# Mutating an antibody Fv against a Clostridium botulinum mobilization protein

The target is a mobilization protein from *Clostridium botulinum*, or possibly one domain of it.

Target sequence: MKKTKIEIRLTEVQKEDIKLRAKNKSLKMSEYILNKIYENPESTNDIKDLLRFNIKELLRLKVEYLNQKKECDDANKNKKIENKLVDLDKIITTLTAMLNDEEFNF

Starting heavy and light chains, each numbered sequentially: VH: EVQLLESGGGLVQPGGSLRLSCAASGFTFSNYRMNWVRQAPGKGLEWVSSITGRRGSTYYADSLKGRFTISRDNSKNTLYLQMNSLRAEDTAVYYCARDDPAGSFIWGQGTLVTVSS VL: QSVLTQPPSASGTPGQRVTISCTGTSSNIGVTVGVSWYQQLPGTAPKLLIYGDIVAPSGVPNRFSGSKSGTSASLAISGLRSEDFADYYCGTTDSSEKTYVFGGGTRLEIK

This is the structural model for those sequences.
């Protein structure tokens, strides 16, 4: 892969500020600048990625509860699992609506 | 308990118009994004349009080219599809569908639209 | 024209296991919260079998299961029965979450 470079003139204050920001993220200055240039310009994509991650994790948790319910012979314990499933479904539905309905986007 | 019942289908000539309705019950209608999906005879499923629950933001498949308008009346628990400038290729069963967890669909029973001269 | 690719047909004998594939891209299956699977019996509306790649709703038999790897999803049906004769569709949103796409459908025959 062919590499090249650019040179950017900065004030001393600008250079130290960028260096500090990069250090706070454990990045070299060049890595930090490239990440900012190629960063998604809409913060809503970061929120959507967070929603997608959480929905996927809740779906995995739901499968775990469903498996516990299949193996459970105790009616009281089975009802407690069912109540957790109801609560989990409400959360999954709410997060899915937020992901799919941009009017909740702030 | 969730029920979606489509109506308003029928025979219409090319260039005509038709309005489909979907009566919803068993859930808080205004909380859910709603969809229309169609299926031509012997063919697969084709998503047509969706409308968000509270603000009513609308989205359409590119193939429709502005001929269809989705709307809802949350006070009547009813979803609508206004279809104008109908063509033979719009012949299909039209399904009402509710968004469910993880972007899945719960389906109505469908209403047949036949566009024929 | 389907954005999601399914085999047009599949077959098995009673008691066997079959899988139905659904292949998409990094802009749909590769990024969405999940693939859904729908069963359509002859002359009926589609019915949800699997959502979120892996979850079967209440009332769906345990012999139906889903999985996803990368940009491809699979529906597995074990213990095949004659009542499983149907068309099976995969579906998911695209990366915008504004539109929805379906596979072309798979006709499952029970021999």
């Amino acid at each position: 892969m062919k590499k090249t470079k650019i040179e950017i003139r900065l004030t001393e204050v600008q250079k130290e500020d960028i260096k500090l920001r990069a250090k706070n993220k454990s990045l070299k200055m060049s890595e930090y600048i490239l990440n900012k240039i190629y960063e998604n310009p809409e913060s809503t994509n970061d929120i959507k990625d967070l929603l997608r991650f959480n929905i996927k994790e809740l779906l995995r948790l739901k499968v775990e509860y469903l498996n516990q319910k299949k193996e459970c012979d105790d009616a009281n314990k089975n009802k407690k699992i069912e109540n957790k499933l109801v609560d989990l479904d409400k959360i999954i539905t709410t997060l899915t609506a937020m992901l799919n309905d941009e009017e909740f986007n702030f | 308990e969730v029920q979606l019942l489509e109506s308003g289908g029928g025979l219409v000539q090319p260039g005509g118009s038709l309005r489909l309705s979907c009566a919803a019950s068993g859930f808080t209608f205004s909380n859910y994004r709603m969809n229309w999906v169609r299926q031509a005879p012997g063919k697969g499923l084709e998503w047509v349009s969706s409308i968000t629950g509270r603000r009513g933001s609308t989205y359409y498949a590119d193939s429709l080219k502005g001929r269809f308008t989705i709307s809802r009346d949350n006070s009547k628990n009813t979803l609508y599809l206004q279809m104008n400038s109908l063509r033979a290729e719009d012949t299909a069963v039209y399904y009402c569908a509710r968004d469910d967890p993880a972007g899945s669909f719960i389906w109505g029973q469908g209403t047949l639209v036949t566009v024929s001269s | 024209q389907s954005v999601l690719t399914q085999p047009p047909s599949a077959s098995g004998t009673p008691g066997q296991r079959v899988t139905i594939s659904c292949t998409g891209t990094s802009s749909n299956i590769g990024v969405t919260v999940g693939v859904s699977w729908y069963q359509q019996l002859p002359g009926t509306a589609p019915k949800l079998l699997i959502y979120g790649d892996i979850v079967a709703p209440s009332g769906v038999p345990n012999r139906f299961s889903g999985s996803k790897s990368g940009t491809s999803a699979s529906l597995a049906i074990s213990g095949l029965r004659s009542e499983d004769f149907a068309d099976y569709y995969c579906g998911t949103t695209d990366s915008s979450e504004k539109t929805y796409v379906f596979g072309g459908g798979t006709r499952l025959e029970i021999k």

Every structure here is modeled, and every verdict on binding is a prediction from the modeled interface rather than a measurement.

## Trial 1: light Y51→F

What happens when this framework tyrosine becomes phenylalanine?

Result: The variant ranks far lower. Light Y51 rests against target L59 and hydrogen-bonds to target K62, whereas the phenylalanine variant cannot be placed reliably on the target. Only the hydroxyl is removed, which suggests that its bond helps position the antibody. The starting sequence remains the working design.

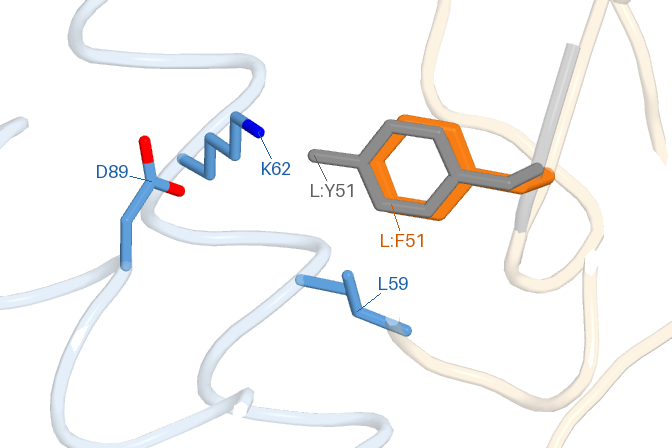
Light Y51→F near target L59, K62 and D89, with the old side chain gray, the new one orange and target residues blue. These views use one predicted model apiece and draw its polar contacts as dashes; the discussion ignores those that don't recur across predictions.

## Trial 2: heavy T52→K / light G52→L / light V55→Y

How do larger side chains in CDR-H2 and CDR-L2 fare?

Result: They bring a large predicted loss and are dropped. Originally, heavy T52 meets target D101 and hydrogen-bonds to target E103, light G52 grazes target L59, and light V55 lies against target L59 and K62. The variant has no dependable binding arrangement. Crowding is plausible, but no single mutation can be blamed.

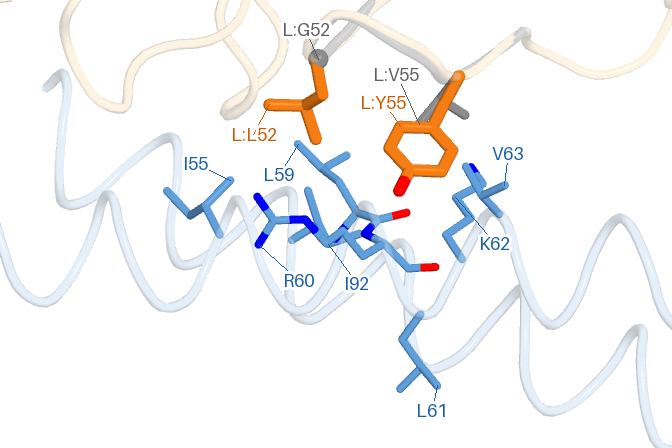
Light G52→L / V55→Y, superimposed on the earlier pose near target L59, K62 and V63.

## Trial 3: heavy S30→N / G103→F

What follows from asparagine in CDR-H1 and phenylalanine in CDR-H3?

Result: The pair ranks higher and enters the working design. Heavy position 30 makes no consistent target contact in either form. Heavy G103 only brushes target T96 and N100, while phenylalanine packs against both and against target L99. Light V55 also picks up target V63. The ring probably covers surface that glycine leaves open, although the two mutations are not tested separately.

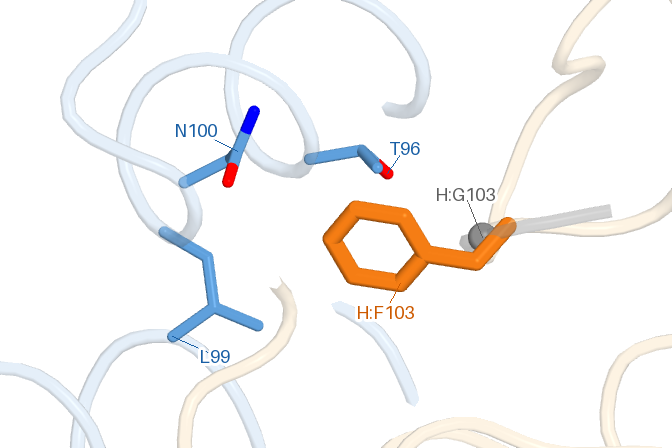
Heavy G103→F beside target T96, L99 and N100.

## Trial 4: light S95→E

How does an added negative charge in CDR-L3 affect the design?

Result: It ranks lower, so serine stays. The backbone of light S95 hydrogen-bonds to target R52, which glutamate scarcely contacts. Light E97 also loses its salt bridges to target K48 and R52, and heavy R33 its hydrogen bond to target N100. A second acid seems to disturb a loop already paired with this basic patch.

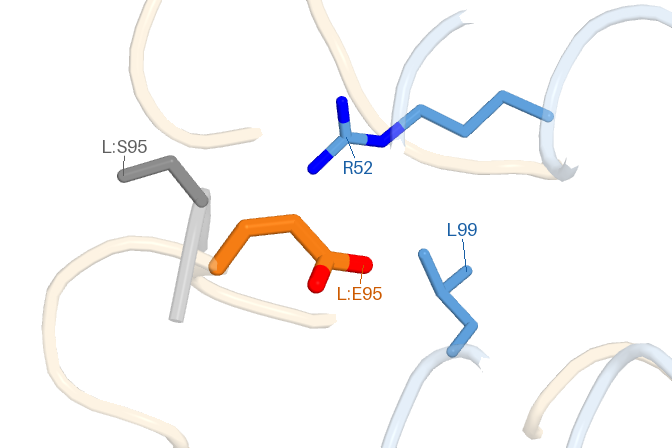
Light S95→E near target R52 and L99, with the old binder superimposed on the new pose.

## Trial 5: heavy F103→T / light V55→H

What do more polar residues do at these CDR-H3 and CDR-L2 positions?

Result: The outcome is a predicted loss, and neither is kept. Heavy T103 hydrogen-bonds to target N100 but gives up the ring's packing. Light H55 retains target L59 without K62 or V63, and light I54 loses target R60 and V63. New hydrogen bonds, including one from heavy D99 to target N100, apparently cannot replace the lost packing.

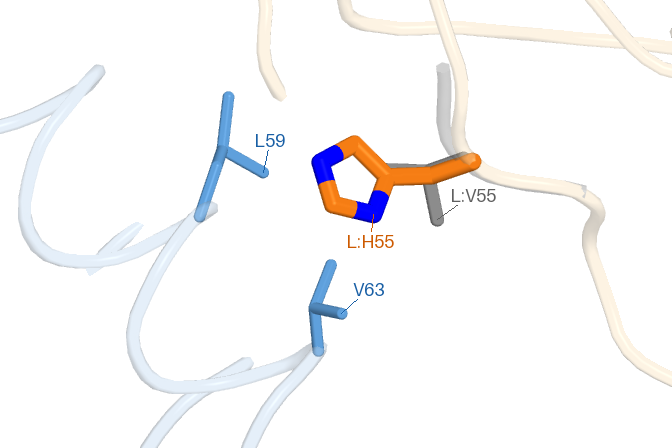
Light V55→H near target L59 and V63, with the old binder overlaid on the new pose.

## Trial 6: heavy N31→H / R54→Q

How does the design respond to these polar swaps in CDR-H1 and CDR-H2?

Result: Its rank is essentially unchanged, and the working design stays. Heavy H31, like asparagine, skims target F104, and now N105 too. Heavy Q54 keeps the backbone hydrogen bond to target E102 and adds packing there. A backbone bond need not depend on the side chain, which may explain the tolerance.

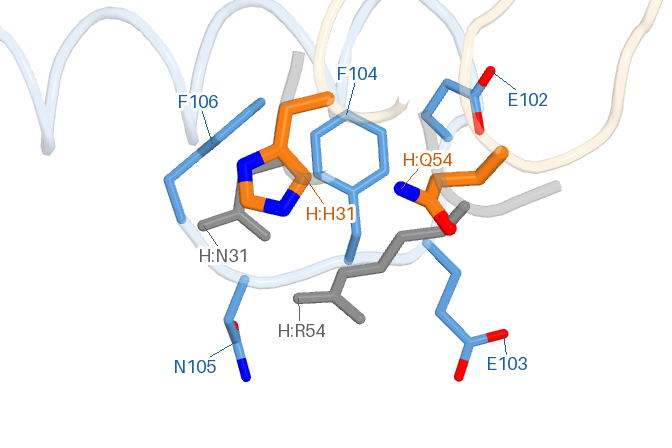
Heavy N31→H / R54→Q alongside target E102 through F106.

## Trial 7: heavy N31→L / R33→H / T52→H

What comes of a leucine and two histidines across CDR-H1 and CDR-H2?

Result: This combination ranks lower and is set aside. Hydrogen bonds from heavy R33 to target N100 and from heavy T52 to target E102 give way to glancing contacts, and heavy L31 loses touch with target F104. Although heavy R55 gains packing against target E102, the histidines seem poorly placed to reproduce the polar links.

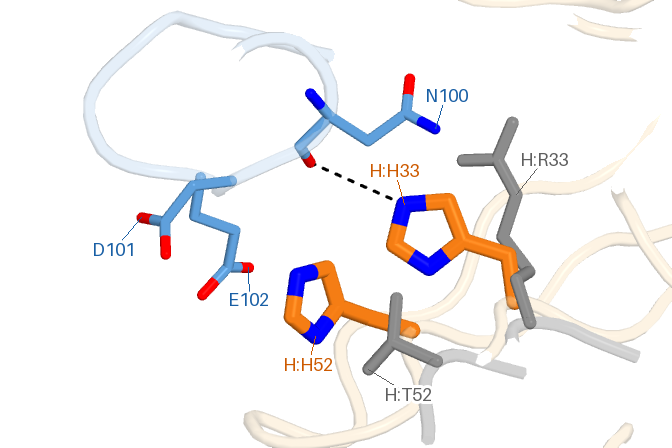
Heavy R33→H / T52→H near target N100, D101 and E102.

## Trial 8: heavy A102→V

What is the effect of branching this small CDR-H3 side chain?

Result: A predicted gain carries valine into the working design. Heavy A102 makes a backbone hydrogen bond to target T96, whereas valine settles against target I55 and L59. Covering these hydrophobic helix residues apparently outweighs losing the bond from heavy R33 to target N100 and the contact between light V55 and target V63.

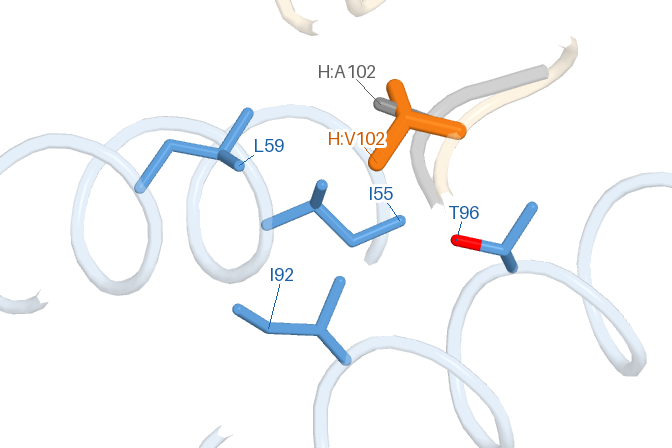
Heavy A102→V among target I55, L59, I92 and T96.

## Trial 9: heavy G53→A

Does a methyl group at this CDR-H2 position matter?

Result: The ranking holds about level, and glycine is retained. Its backbone hydrogen bond to target E102 disappears with alanine, which finds no lasting contact. Meanwhile, light S96 gains a backbone bond to target K48, so the changes may offset each other.

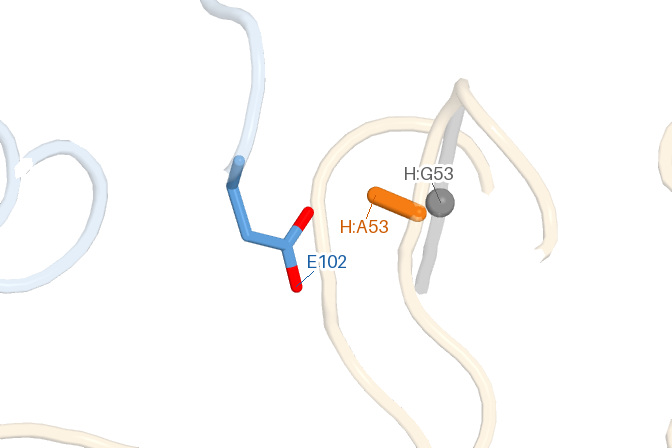
Heavy G53→A near target E102.

## Trial 10: heavy P101→G

What happens when glycine replaces proline in CDR-H3?

Result: The predicted loss is large, and the mutation is discarded. Heavy P101 only grazes target T93, so direct contact does not explain why the variant lacks a credible pose. Glycine may loosen the loop that presents heavy V102 and F103.

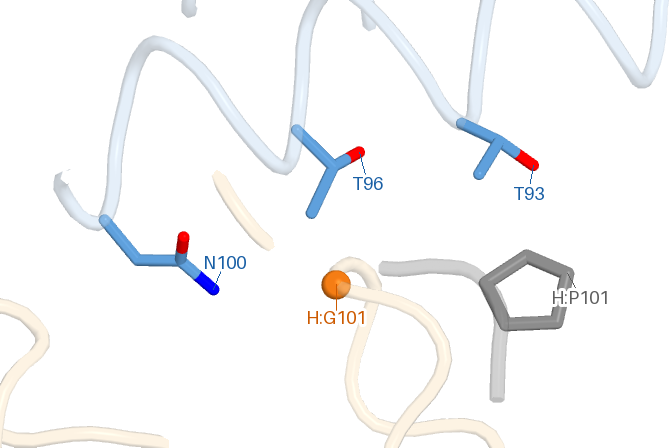
Heavy P101→G, overlaid on the earlier pose near target T93, T96 and N100.

## Trial 11: heavy R33→Y / light Y51→H / light I54→F

How do new rings in CDR-H1, the light framework and CDR-L2 fare?

Result: Together they rank far lower and are not adopted. Heavy Y33 reaches target A97 and N100, and light F54 adds target L59 to R60 and V63. Light H51 still bonds to target K62 but no longer packs against L59. Light D53 gains a salt bridge to target K56, while light V31 and T32 lose target R52 and K56, respectively. Disturbed CDR-L1 contacts may outweigh the additions, though the responsible mutation is unclear.

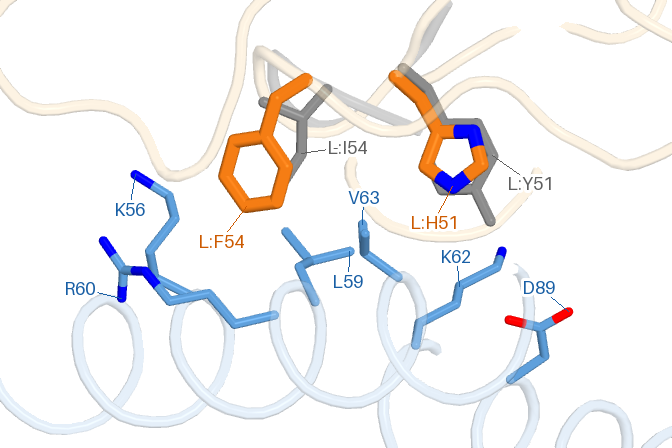
Light Y51→H / I54→F near target K56, L59, R60, K62 and V63.

## Trial 12: heavy T52→Y

What does tyrosine do at this CDR-H2 site?

Result: There is no clear predicted change, so threonine stays. Heavy T52 now only brushes target E102. Tyrosine packs against target N100 and E102 and hydrogen-bonds to the former, but heavy G53 loses its backbone bond to the latter. This looks like an even trade.

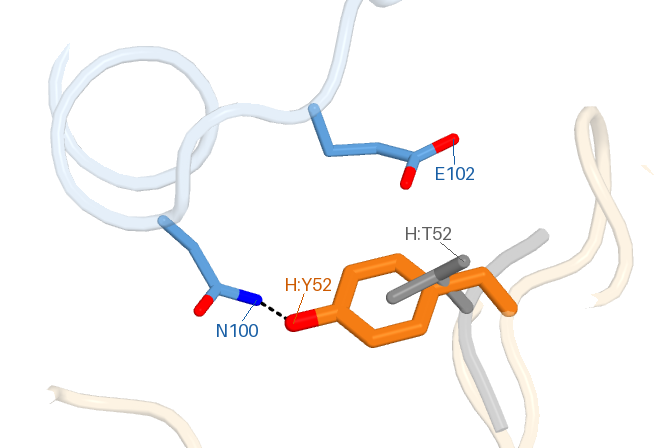
Heavy T52→Y beside target N100 and E102.

## Trial 13: heavy R33→K / R54→K / V102→A

What follows from lysines in CDR-H1 and CDR-H2, with alanine restored in CDR-H3?

Result: The variant ranks lower, leaving the working design intact. Where the arginines make faint contact, heavy K33 hydrogen-bonds to target N100 and heavy K54 makes a backbone bond to target E102. Heavy A102, however, gives up valine's packing against target I55 and L59. Given trial 8, that is the likeliest cost.

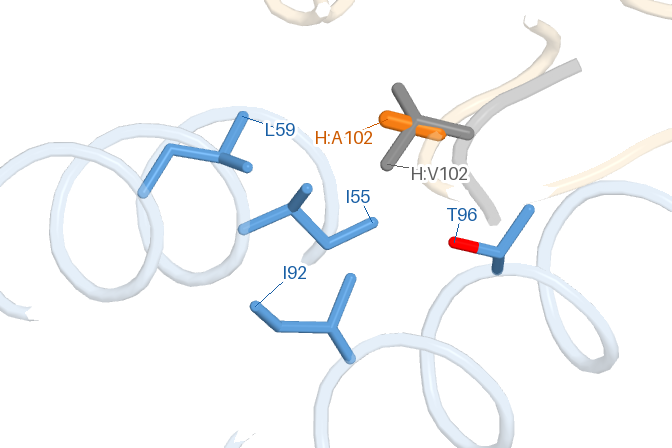
Heavy V102→A among target I55, L59, I92 and T96.

## Trial 14: heavy R33→Y / heavy T52→G / light V55→I

How does reshaping these CDR-H1, CDR-H2 and CDR-L2 residues turn out?

Result: A large predicted loss rules the set out. Beforehand, heavy R33 and T52 lightly touch target N100 and E102, respectively, while light V55 sits against target L59 and K62. Afterward, the pose is too uncertain to reveal a cause. Heavy R33→Y also appears in trial 11, but neither trial isolates it.

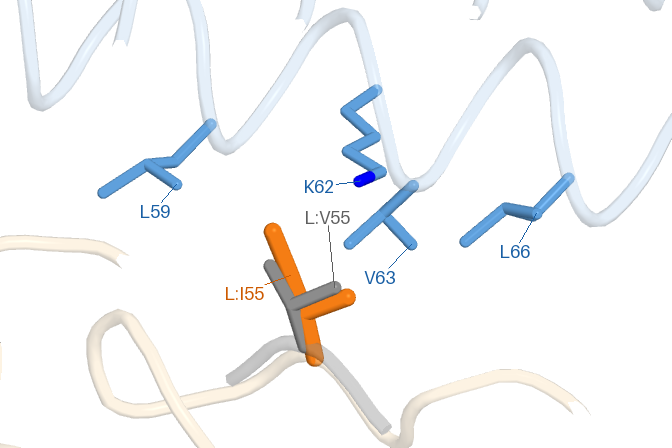
Light V55→I, superimposed on the earlier pose near target L59, K62, V63 and L66.

## Trial 15: heavy Y32→M / light E97→L

What do nonpolar replacements in CDR-H1 and CDR-L3 bring?

Result: The design ranks far lower, and both are dropped. Neither residue at heavy position 32 holds a target contact. Light E97 forms salt bridges with target K48 and R52 and leans on target L99, all of which leucine loses. The pose shifts, and other contacts break, including that between heavy F103 and target T96. Losing the charge pairing is a likely, though unisolated, cause.

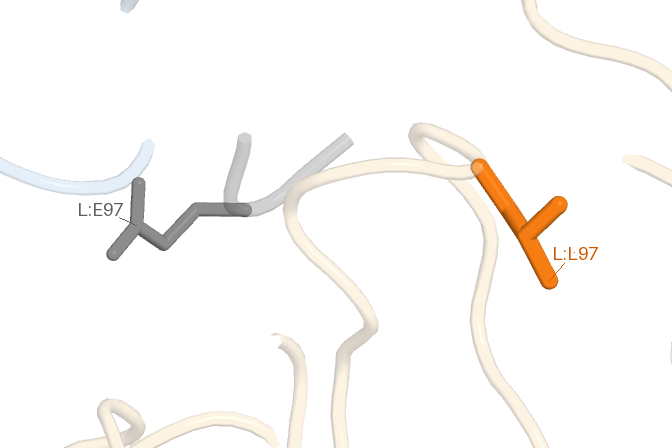
Light E97→L, with the old binder overlaid on the new pose and no target residue near enough to draw.

## Trial 16: heavy R54→G / light I54→P

What is the effect of glycine in CDR-H2 and proline in CDR-L2?

Result: This pair gives a large predicted loss and is not kept. Heavy R54 merely skims target E102, E103 and N105, whereas light I54 packs against target R60 and V63. No trustworthy pose emerges for the variant. Proline may disrupt that packing, although either mutation could alter its loop's shape.

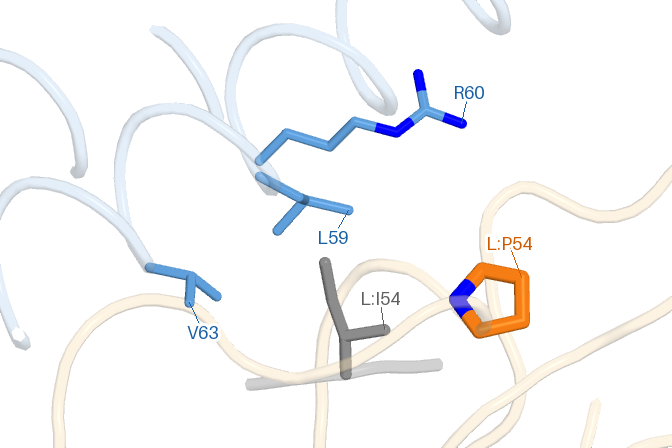
Light I54→P, overlaid on the earlier pose near target L59, R60 and V63.

## Trial 17: heavy P101→S / light A56→P / light S96→N

How do serine in CDR-H3, proline in CDR-L2 and asparagine in CDR-L3 fare?

Result: The combination ranks higher, and all three join the working design. Heavy S101 loses proline's faint contact with target T93. Light positions 56 and 96 still only graze target L66 and K48, respectively. These contacts do not explain the gain, which might reflect loop conformation. Heavy position 101 evidently does not require proline in this combination.

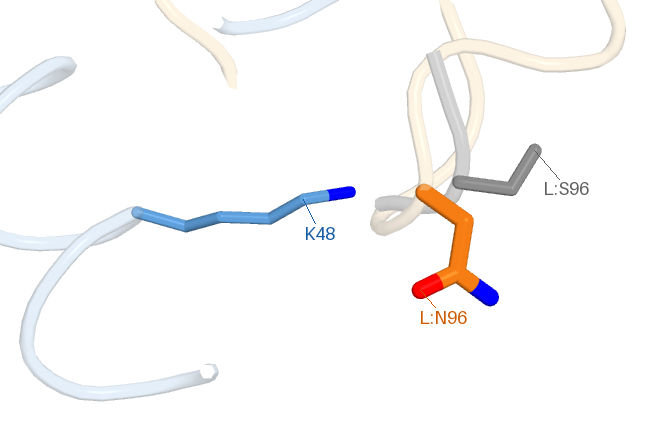
Light S96→N near target K48.

## The resulting design

The best design comes from trial 17 and ranks far higher than the start, with moderate confidence in its predicted interface. It carries heavy S30→N / P101→S / A102→V / G103→F and light A56→P / S96→N.

Final sequences: VH: EVQLLESGGGLVQPGGSLRLSCAASGFTFNNYRMNWVRQAPGKGLEWVSSITGRRGSTYYADSLKGRFTISRDNSKNTLYLQMNSLRAEDTAVYYCARDDSVFSFIWGQGTLVTVSS VL: QSVLTQPPSASGTPGQRVTISCTGTSSNIGVTVGVSWYQQLPGTAPKLLIYGDIVPPSGVPNRFSGSKSGTSASLAISGLRSEDFADYYCGTTDSNEKTYVFGGGTRLEIK

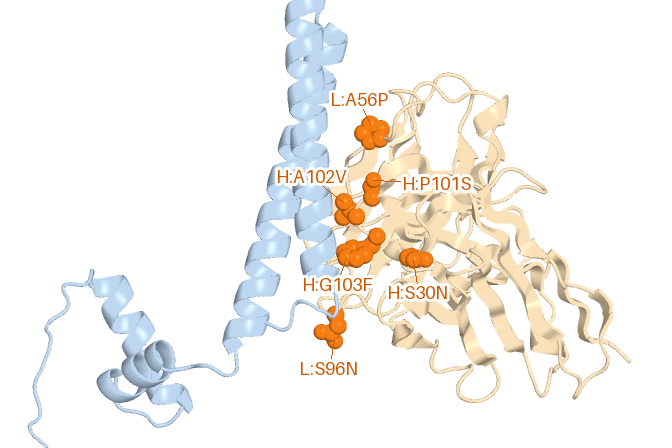
The whole final complex, with the target pale blue, the binder pale orange and side chains that differ from the start as orange spheres.

## What this target wants from a binder

The predictions favor hydrophobic CDR-H3 side chains against the target's helices: valine at heavy 102 for target L59, and phenylalanine at heavy 103 for target T96, L99 and N100. Aliphatic light V33, I54 and V55 extend this packing across target I55, L59 and V63.

They also favor well-placed polar partners: the light Y51 hydroxyl for target K62, an acid at light 97 for target R52, and backbone bonds from light T32 and S95 to target K56 and R52, respectively. Heavy R33 bonds to target N100 in the final model, while CDR-H2 contacts near target E102 appear more interchangeable.

The predictions argue against trading hydrophobic packing for extra hydrogen bonds, removing the light Y51 hydroxyl, adding an acid at light 95 or placing glycine at heavy 101. Bulkier CDR-L2 residues, proline at light 54 and leucine at light 97 also look unfavorable, though that evidence comes only from combined mutations.